# Fitting a minibinder to a DUF930 protein

A tryptophan sits among isoleucines and a phenylalanine, with charged side chains close by. This patch belongs to our target, a DUF930 domain-containing protein from an unclassified Escherichia.

The target sequence: MITARLLFTGALILPTISFSSVLTTQQKNYLEEIMTTQISNEQDRTVIKNEWTEAHQIAEFLCRPVATTVIQRQESLVEKVILSDGEQNTLILHSPIRLTGNGQYLISGEKWIPFYFRCDLSSITGKVTRFVIDHHTPFPHRNAVLQ

The starting binder, 94 residues long: MEEKVRRAKRALRRILERYVNDDNPYLRRAARRALKALRSARTLEEADRILRRIAIALILYSDDESEVVKLLKSNPSADLLEAFIRVFEEEEAR

This is the structural model for those sequences.
């Protein structure tokens, strides 16, 4: 018990989570700029920066505006697009240039349609370079059932 | 001071209860998490943090146009909790 316990403790506290922040300075600056236009109060922006994952911040502030445009081309009755379900465990920032996750869009005020998405980003400018969705019917969307 | 905490918690509980079954899943989850946190809140600072978290969710996810929600969306100052309590209690009295 004496010496083996110290080894387990060290191995279980991996800093890999703290190194998962992969955004460039330019991406962080752009995200802050966009967040400021939507959330005018500095204390609220501080709460977001301290309590939301980078993946959630990127999804909400950078990807969702582009997602709305892309989805509206395919479905003109779209009223709302959501790329975050509040669980954030579906959002994965794979690298400075790629975010994936689950989303939903609302049609006709009543029907939420689930989708998988990929949001590609520029590591140099922070802007979204591509947004694609997948409605694959054989695999139910994890957060899609809202009955 | 203790009375103000009770007023804050009552107002917060009642506003949060509007959203615990909201159709928007992000607002619904934010409201449910905030209510859980509110049960253990004992200070104005704790209530203020809960209020700011739900205000962010309301800005992003709500179409509610009530006066208290409009206040939270504008999020005017460091005195937000005091203003929230006053506006909420005035709205309830109508």
């Amino acid at each position: 018990m004496i010496t083996a316990r110290l080894l387990f403790t060290g191995a279980l506290i991996l800093p890999t989570i703290s190194f998962s922040s992969v955004l460039t300075t330019q991406q962080k600056n752009y995200l802050e700029e966009i967040m400021t236009t939507q959330i005018s109060n500095e204390q609220d922006r501080t709460v977001i920066k301290n309590e939301w994952t980078e993946a959630h911040q990127i999804a909400e502030f950078l990807c969702r505006p582009v997602a709305t445009t892309v989805i509206q081309r395919q479905e003109s009755l779209v009223e709302k697009v959501i790329l975050s379900d509040g669980e954030q465990n579906t959002l994965i920032l794979h690298s400075p240039i790629r975010l994936t996750g689950n989303g939903q869009y609302l049609i006709s005020g009543e029907k939420w349609i689930p989708f998988y998405f990929r949001c590609d980003l520029s590591s140099i400018t922070g802007k979204v370079t591509r947004f694609v969705i997948d409605h694959h019917t054989p695999f139910p969307h994890r957060n899609a059932v809202l009955q | 001071m203790e009375e103000k905490v009770r007023r804050a918690k009552r107002a917060l509980r009642r506003i949060l209860e509007r959203y615990v079954n909201d159709d928007n899943p992000y607002l619904r989850r934010a409201a449910r998490r905030a209510l859980k946190a509110l049960r253990s809140a004992r200070t104005l600072e704790e209530a203020d943090r809960i209020l700011r978290r739900i205000a962010i969710a309301l800005i992003l996810y709500s179409d509610d146009e009530s006066e208290v929600v409009k206040l939270l969306k504008s999020n005017p100052s460091a005195d937000l909790l005091e203003a929230f309590i006053r506006v909420f209690e005035e709205e309830e009295a109508r």

Every structure here is computed, and every change is judged by prediction rather than measurement. Changes are always in the binder, and the starting design is our first lead.

## Round 1

Leu60, in helix 3, rests against the target's Ile39, Trp52, Glu60 and Phe61; Glu65, in a loop, has no lasting partner. Do Leu60 to Ile and Glu65 to Asp strengthen binding? No, predicted binding weakens. Ile60 keeps the same neighbours, but the binder shifts, its Tyr26 leaving the target's Ile82 and Gly86 for His56. Branching nearer the backbone may fit less well, though either change could be responsible.

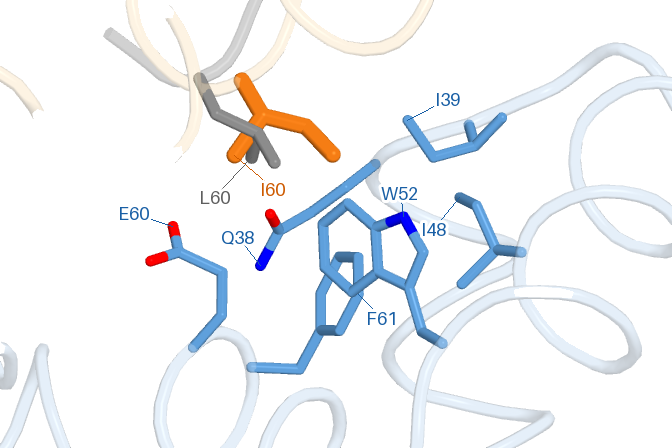
Leu60 to Ile by the target's Ile39, Trp52 and Phe61, with the old side chain gray, the new orange and target residues blue. Throughout, dashed lines are the polar contacts of just the one model drawn; the text follows the consensus of the predictions, so the two can differ.

## Round 2

Arg53, in helix 3, forms a salt bridge with the target's Glu51. Does Arg53 to Asp loosen the hold? Yes, the modelled hold is reduced. Asp53 only grazes the target's Val47, and a short acid cannot pair with glutamate, which probably explains the loss.

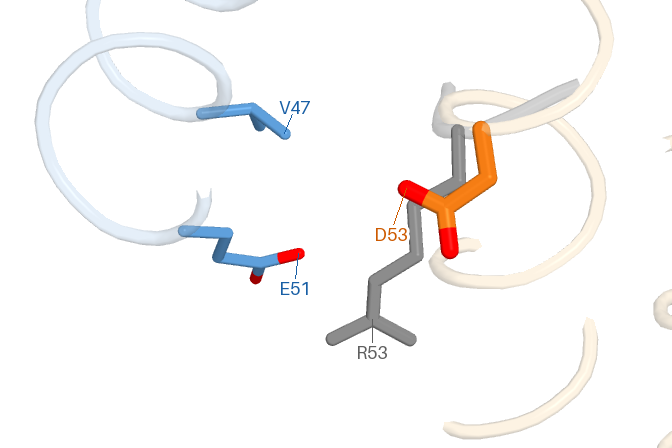
Arg53 to Asp by the target's Val47 and Glu51.

## Round 3

Arg33, in helix 2, hydrogen-bonds to the backbone of the target's Gly86. Should Arg33 to Tyr, with Leu60 to Phe at the greasy patch, bind worse than the current lead? Yes, far worse by prediction. No reliable pose emerges, so crowding by the new ring at 60 is only a guess.

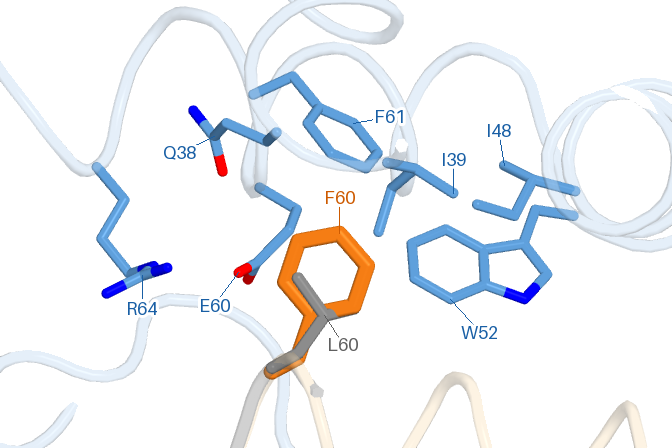
Leu60 to Phe, overlaid on the earlier pose, by the target's Ile39, Trp52 and Phe61.

## Round 4

Asn24, in a loop, brushes the target's Ile82 and Trp112. Does Asn24 to Asp make a weaker binder? No, a far stronger one is predicted, and it becomes the current lead. Asp24 forms a salt bridge with the target's Lys80, while the binder's Asp23 gains a hydrogen bond to Trp112. Adding charge with almost no change of shape seems to anchor this loop.

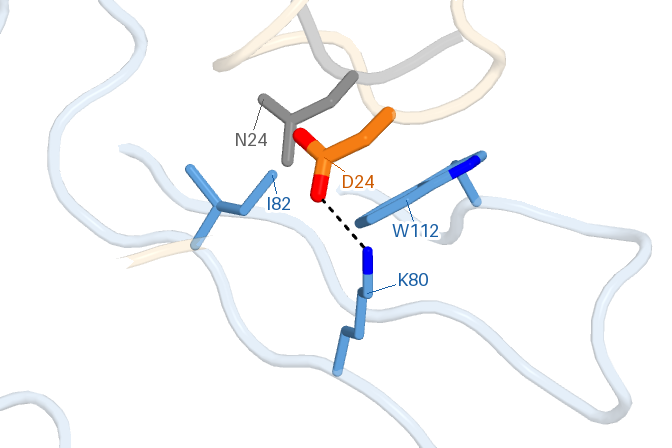
Asn24 to Asp by the target's Lys80, Ile82 and Trp112.

## Round 5

Tyr61, in helix 3, hydrogen-bonds to the target's Glu60 and lies against Arg64 and Ile82. Asn75, in a loop, bonds through its backbone to the target's Asn41, and Arg33 still reaches Gly86. Do Arg33 to Val, Tyr61 to Asp and Asn75 to Leu help or harm? They harm predicted binding. Val33 loses contact, Leu75 keeps the backbone bond, and Asp61 pairs with the target's Arg64 and Lys80. Those salt bridges may not repay the loss of the ring.

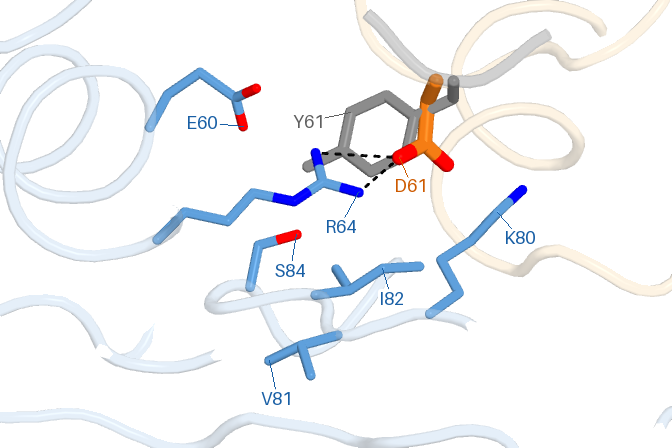
Tyr61 to Asp by the target's Glu60, Arg64, Lys80 and Ile82.

## Round 6

Asp23 hydrogen-bonds to the target's Trp112, while Leu80, in another loop, makes no steady contact. Do Asp23 to Pro and Leu80 to Tyr strengthen binding? No, predicted binding about matches the current lead, which stays. Pro23 bonds to Trp112 through its backbone, and Tyr80 meets the target's Asn41 and Asp44. The changes may offset each other, or both matter little.

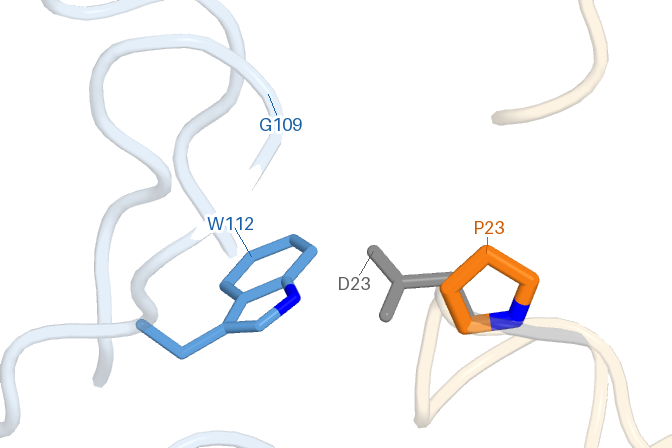
Asp23 to Pro by the target's Gly109 and Trp112.

## Round 7

In helix 3, Ile56 nestles among the target's Asp44, Val47, Ile48 and Trp52, and Ile59 leans on Ile39. Do Ile56 to Met and Ile59 to Val loosen the hold? Yes, the predicted hold falls sharply, with no dependable pose. Both replacements are hydrophobic, so shape probably matters too.

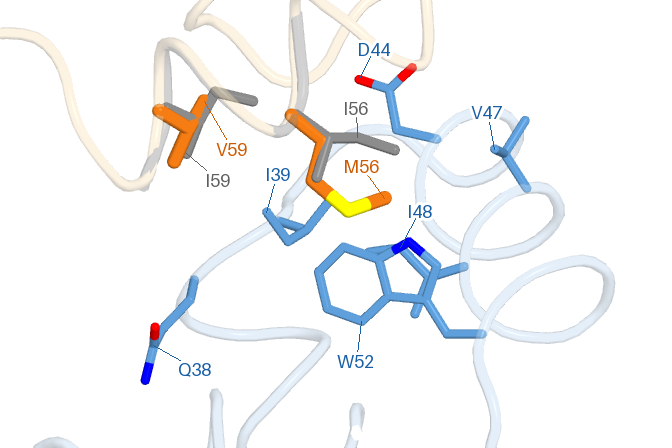
Ile56 to Met and Ile59 to Val, overlaid on the earlier pose, by the target's Ile39, Val47, Ile48 and Trp52.

## Round 8

Pro25, in helix 2, lies against the target's Ile82 and Trp112, and Leu60 against Ile39 and Phe61. Should Pro25 to Thr with Leu60 to Val bind worse? Yes, much worse is expected, and the binder's placement becomes uncertain. Valine may fall short of the patch, or the helix may miss proline's rigidity.

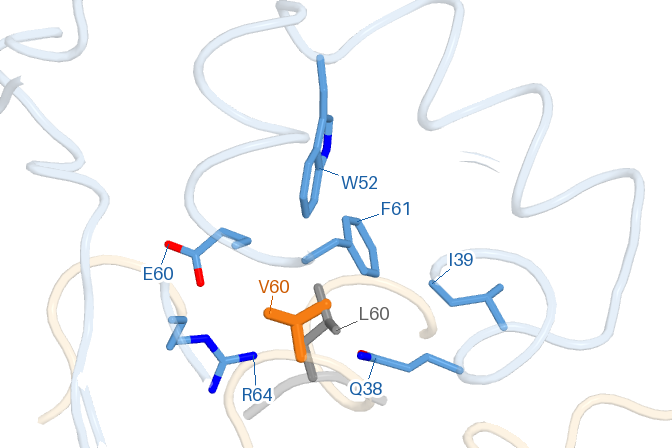
Leu60 to Val by the target's Ile39, Trp52 and Phe61.

## Round 9

Asp23 bonds to the target's Trp112, Arg33 bonds to Gly86, and Ile56 sits beside Trp52. Do Asp23 to Glu, Arg33 to Tyr and Ile56 to Leu make a weaker binder? Yes, far weaker by prediction. With no trustworthy pose, contacts cannot tell us which change is responsible.

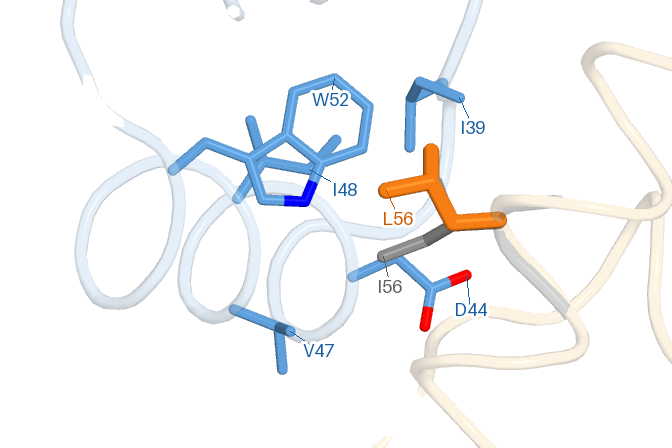
Ile56 to Leu, overlaid on the earlier pose, by the target's Val47, Ile48 and Trp52.

## Round 10

Arg52, in helix 3, pairs with the target's Asp44 and hydrogen-bonds to Asn41 and Gln43. Leu60 covers the greasy patch, and Pro76, in a loop, skims the target's Asn41. Do Arg52 to Asn, Leu60 to Lys and Pro76 to Asn help or harm? They greatly harm predicted binding, leaving no convincing pose. Removing a salt bridge and burying a charge are both plausible costs.

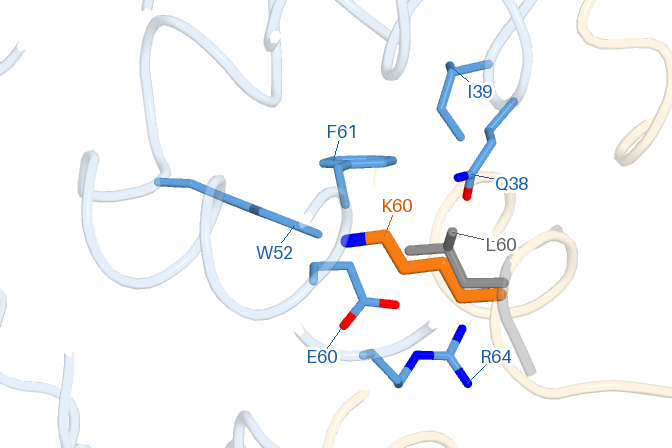
Leu60 to Lys, overlaid on the earlier pose, by the target's Ile39, Trp52, Glu60 and Phe61.

## Round 11

Asp23 and Asp24 hold the target's Trp112 and Lys80, while Ser74, in helix 4, has no regular partner. Do Asp23 to Glu, Asp24 to Asn and Ser74 to Glu strengthen binding? No, predicted binding drops steeply. Glu23 and Asn24 make only glancing contact, and Glu74 nothing steady. Undoing round 4's salt bridge is the likeliest cause, though it is not isolated here.

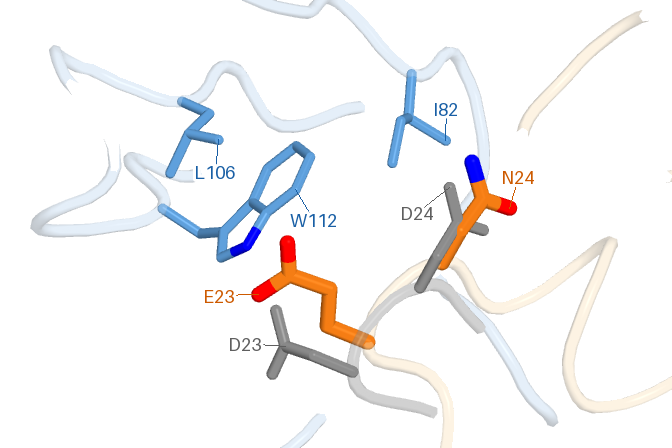
Asp23 to Glu and Asp24 to Asn, with the old binder overlaid on the new pose, by the target's Ile82, Leu106 and Trp112.

## Round 12

Pro76 skims the target's Asn41, and Leu80 has no steady contact. Do Pro76 to Thr and Leu80 to Tyr loosen the hold? No, the modelled hold is firmer, and both enter the current lead. Thr76 rests on the target's Ser40, Tyr80 hydrogen-bonds to Asp44, and the binder's Ser77 gains a backbone bond to Asn41. Since Tyr80 brought no net gain in round 6, it may depend on its companion change.

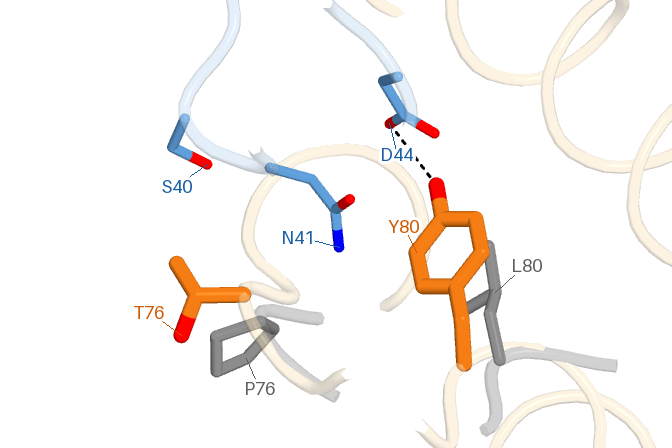
Pro76 to Thr and Leu80 to Tyr by the target's Ser40, Asn41 and Asp44.

## Round 13

Ile56 sits against the target's Ile48 and Trp52, Thr76 against Ser40, and Tyr80 against Asp44. Should Ile56 to Tyr, Thr76 to Tyr and Tyr80 to Asn bind worse? Yes, far worse is predicted, without a credible pose. Position 56 may again need isoleucine's shape, but the loop changes could contribute.

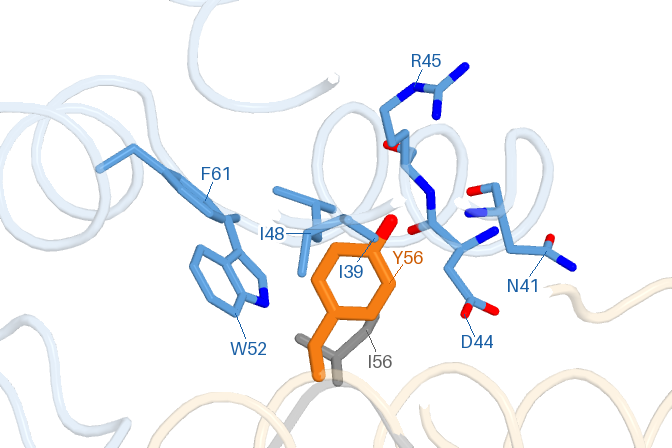
Ile56 to Tyr, overlaid on the earlier pose, by the target's Asp44, Ile48 and Trp52.

## Round 14

Lys36, in helix 2, has no lasting contact. Arg49, in helix 3, grazes the target's Glu51, and Ala78, in a loop, grazes Gln43. Do Lys36 to Ala, Arg49 to Leu and Ala78 to Pro make a weaker binder? No, a stronger one by prediction, and all three join the current lead. Leu49 settles on the target's Val47, while Ala36 and Pro78 add no contacts. Extra hydrophobic cover may help, as might a stiffer loop.

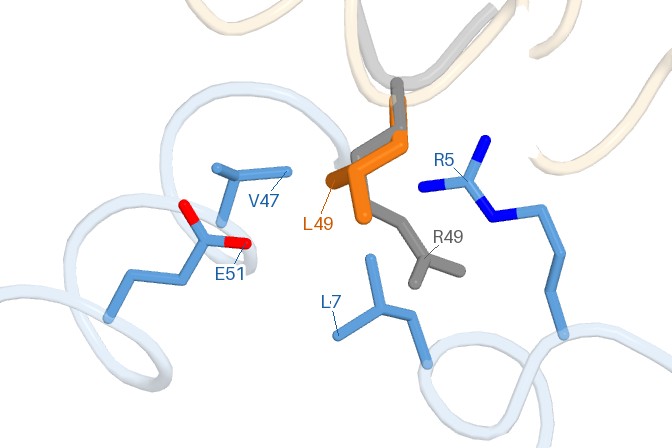
Arg49 to Leu by the target's Val47 and Glu51.

## Round 15

Asp23 bonds to the target's Trp112, Leu60 covers Ile39 and Trp52, and Tyr61 bonds to Glu60 and Arg64. Do Asp23 to Phe, Leu60 to Arg and Tyr61 to Glu help or harm? They harm predicted binding severely. Phe23 trades hydrogen bonds for packing. Arg60 leaves Ile39 and Trp52, pairing with the target's Glu60 but approaching its Arg64. Glu61 pairs with the target's Arg64 and Lys80 but approaches its Glu60. Repulsion and lost packing probably outweigh the new salt bridges.

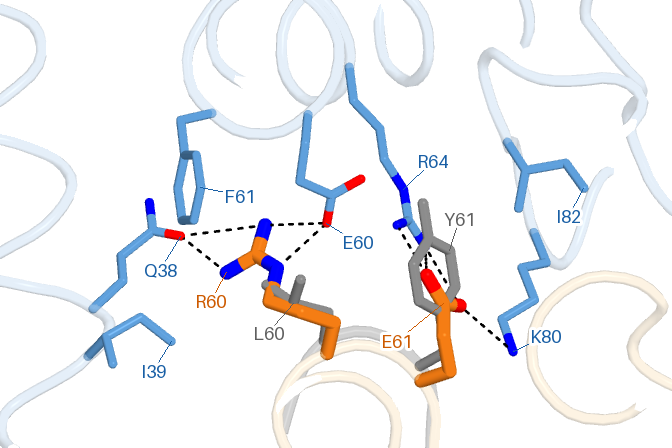
Leu60 to Arg and Tyr61 to Glu by the target's Ile39, Glu60, Arg64 and Lys80.

## Round 16

Asp23 bonds to the target's Trp112 through backbone and side chain, while Glu45, in helix 3, has no steady partner. Do Asp23 to Gly and Glu45 to Trp strengthen binding? No, predicted binding is about equal, and the current lead stays. Gly23 keeps the backbone bond and Trp45 finds no partner. As in round 6, the side chain at 23 looks dispensable.

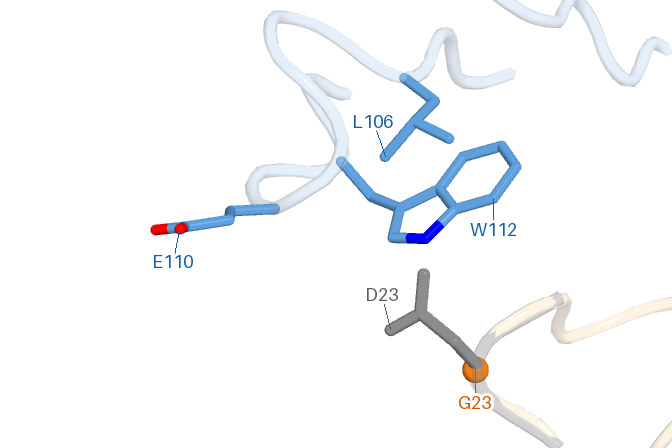
Asp23 to Gly by the target's Leu106, Glu110 and Trp112.

## What this target wants

The best design comes from round 14 and is predicted to bind far better than the start, with a confidently modelled interface. It carries Asn24 to Asp, Lys36 to Ala, Arg49 to Leu, Pro76 to Thr, Ala78 to Pro and Leu80 to Tyr.

Its sequence: MEEKVRRAKRALRRILERYVNDDDPYLRRAARRALAALRSARTLEEADLILRRIAIALILYSDDESEVVKLLKSNTSPDYLEAFIRVFEEEEAR

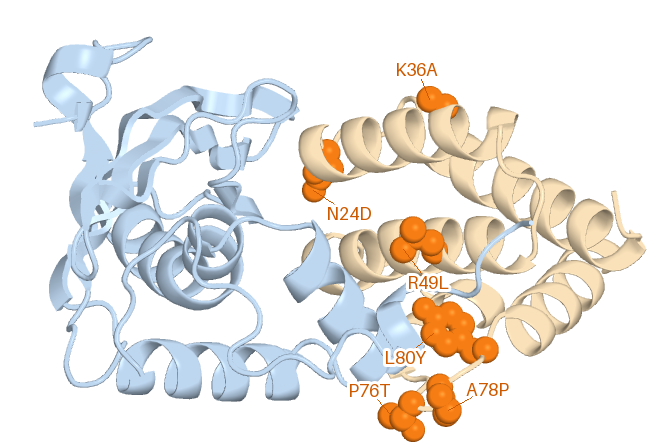
The final complex, with target pale blue, binder pale orange and side chains that differ from the start as orange spheres.

The predictions favor a hydrophobic face on the binder's helix 3, with Ile56, Ile59 and Leu60 covering the target's Ile39, Val47, Ile48, Trp52 and Phe61, and probably Leu49 at its edge. Beside it, they favor the binder's Tyr61, which both packs and hydrogen-bonds.

Around that core, they favor complementary charges on the binder: Asp24 for the target's Lys80, Arg53 for Glu51 and, less directly tested, Arg52 for Asp44. The binder's Thr76 and Tyr80 together suit the target's Ser40 and Asp44, and a backbone bond from position 23 appears sufficient for Trp112.

They disfavor reversing the charge at binder position 53, removing it at 24, placing an acid at 61, or replacing Ile56 or Leu60, even conservatively. Only 24 and 53 were changed alone, so those lessons are the firmest.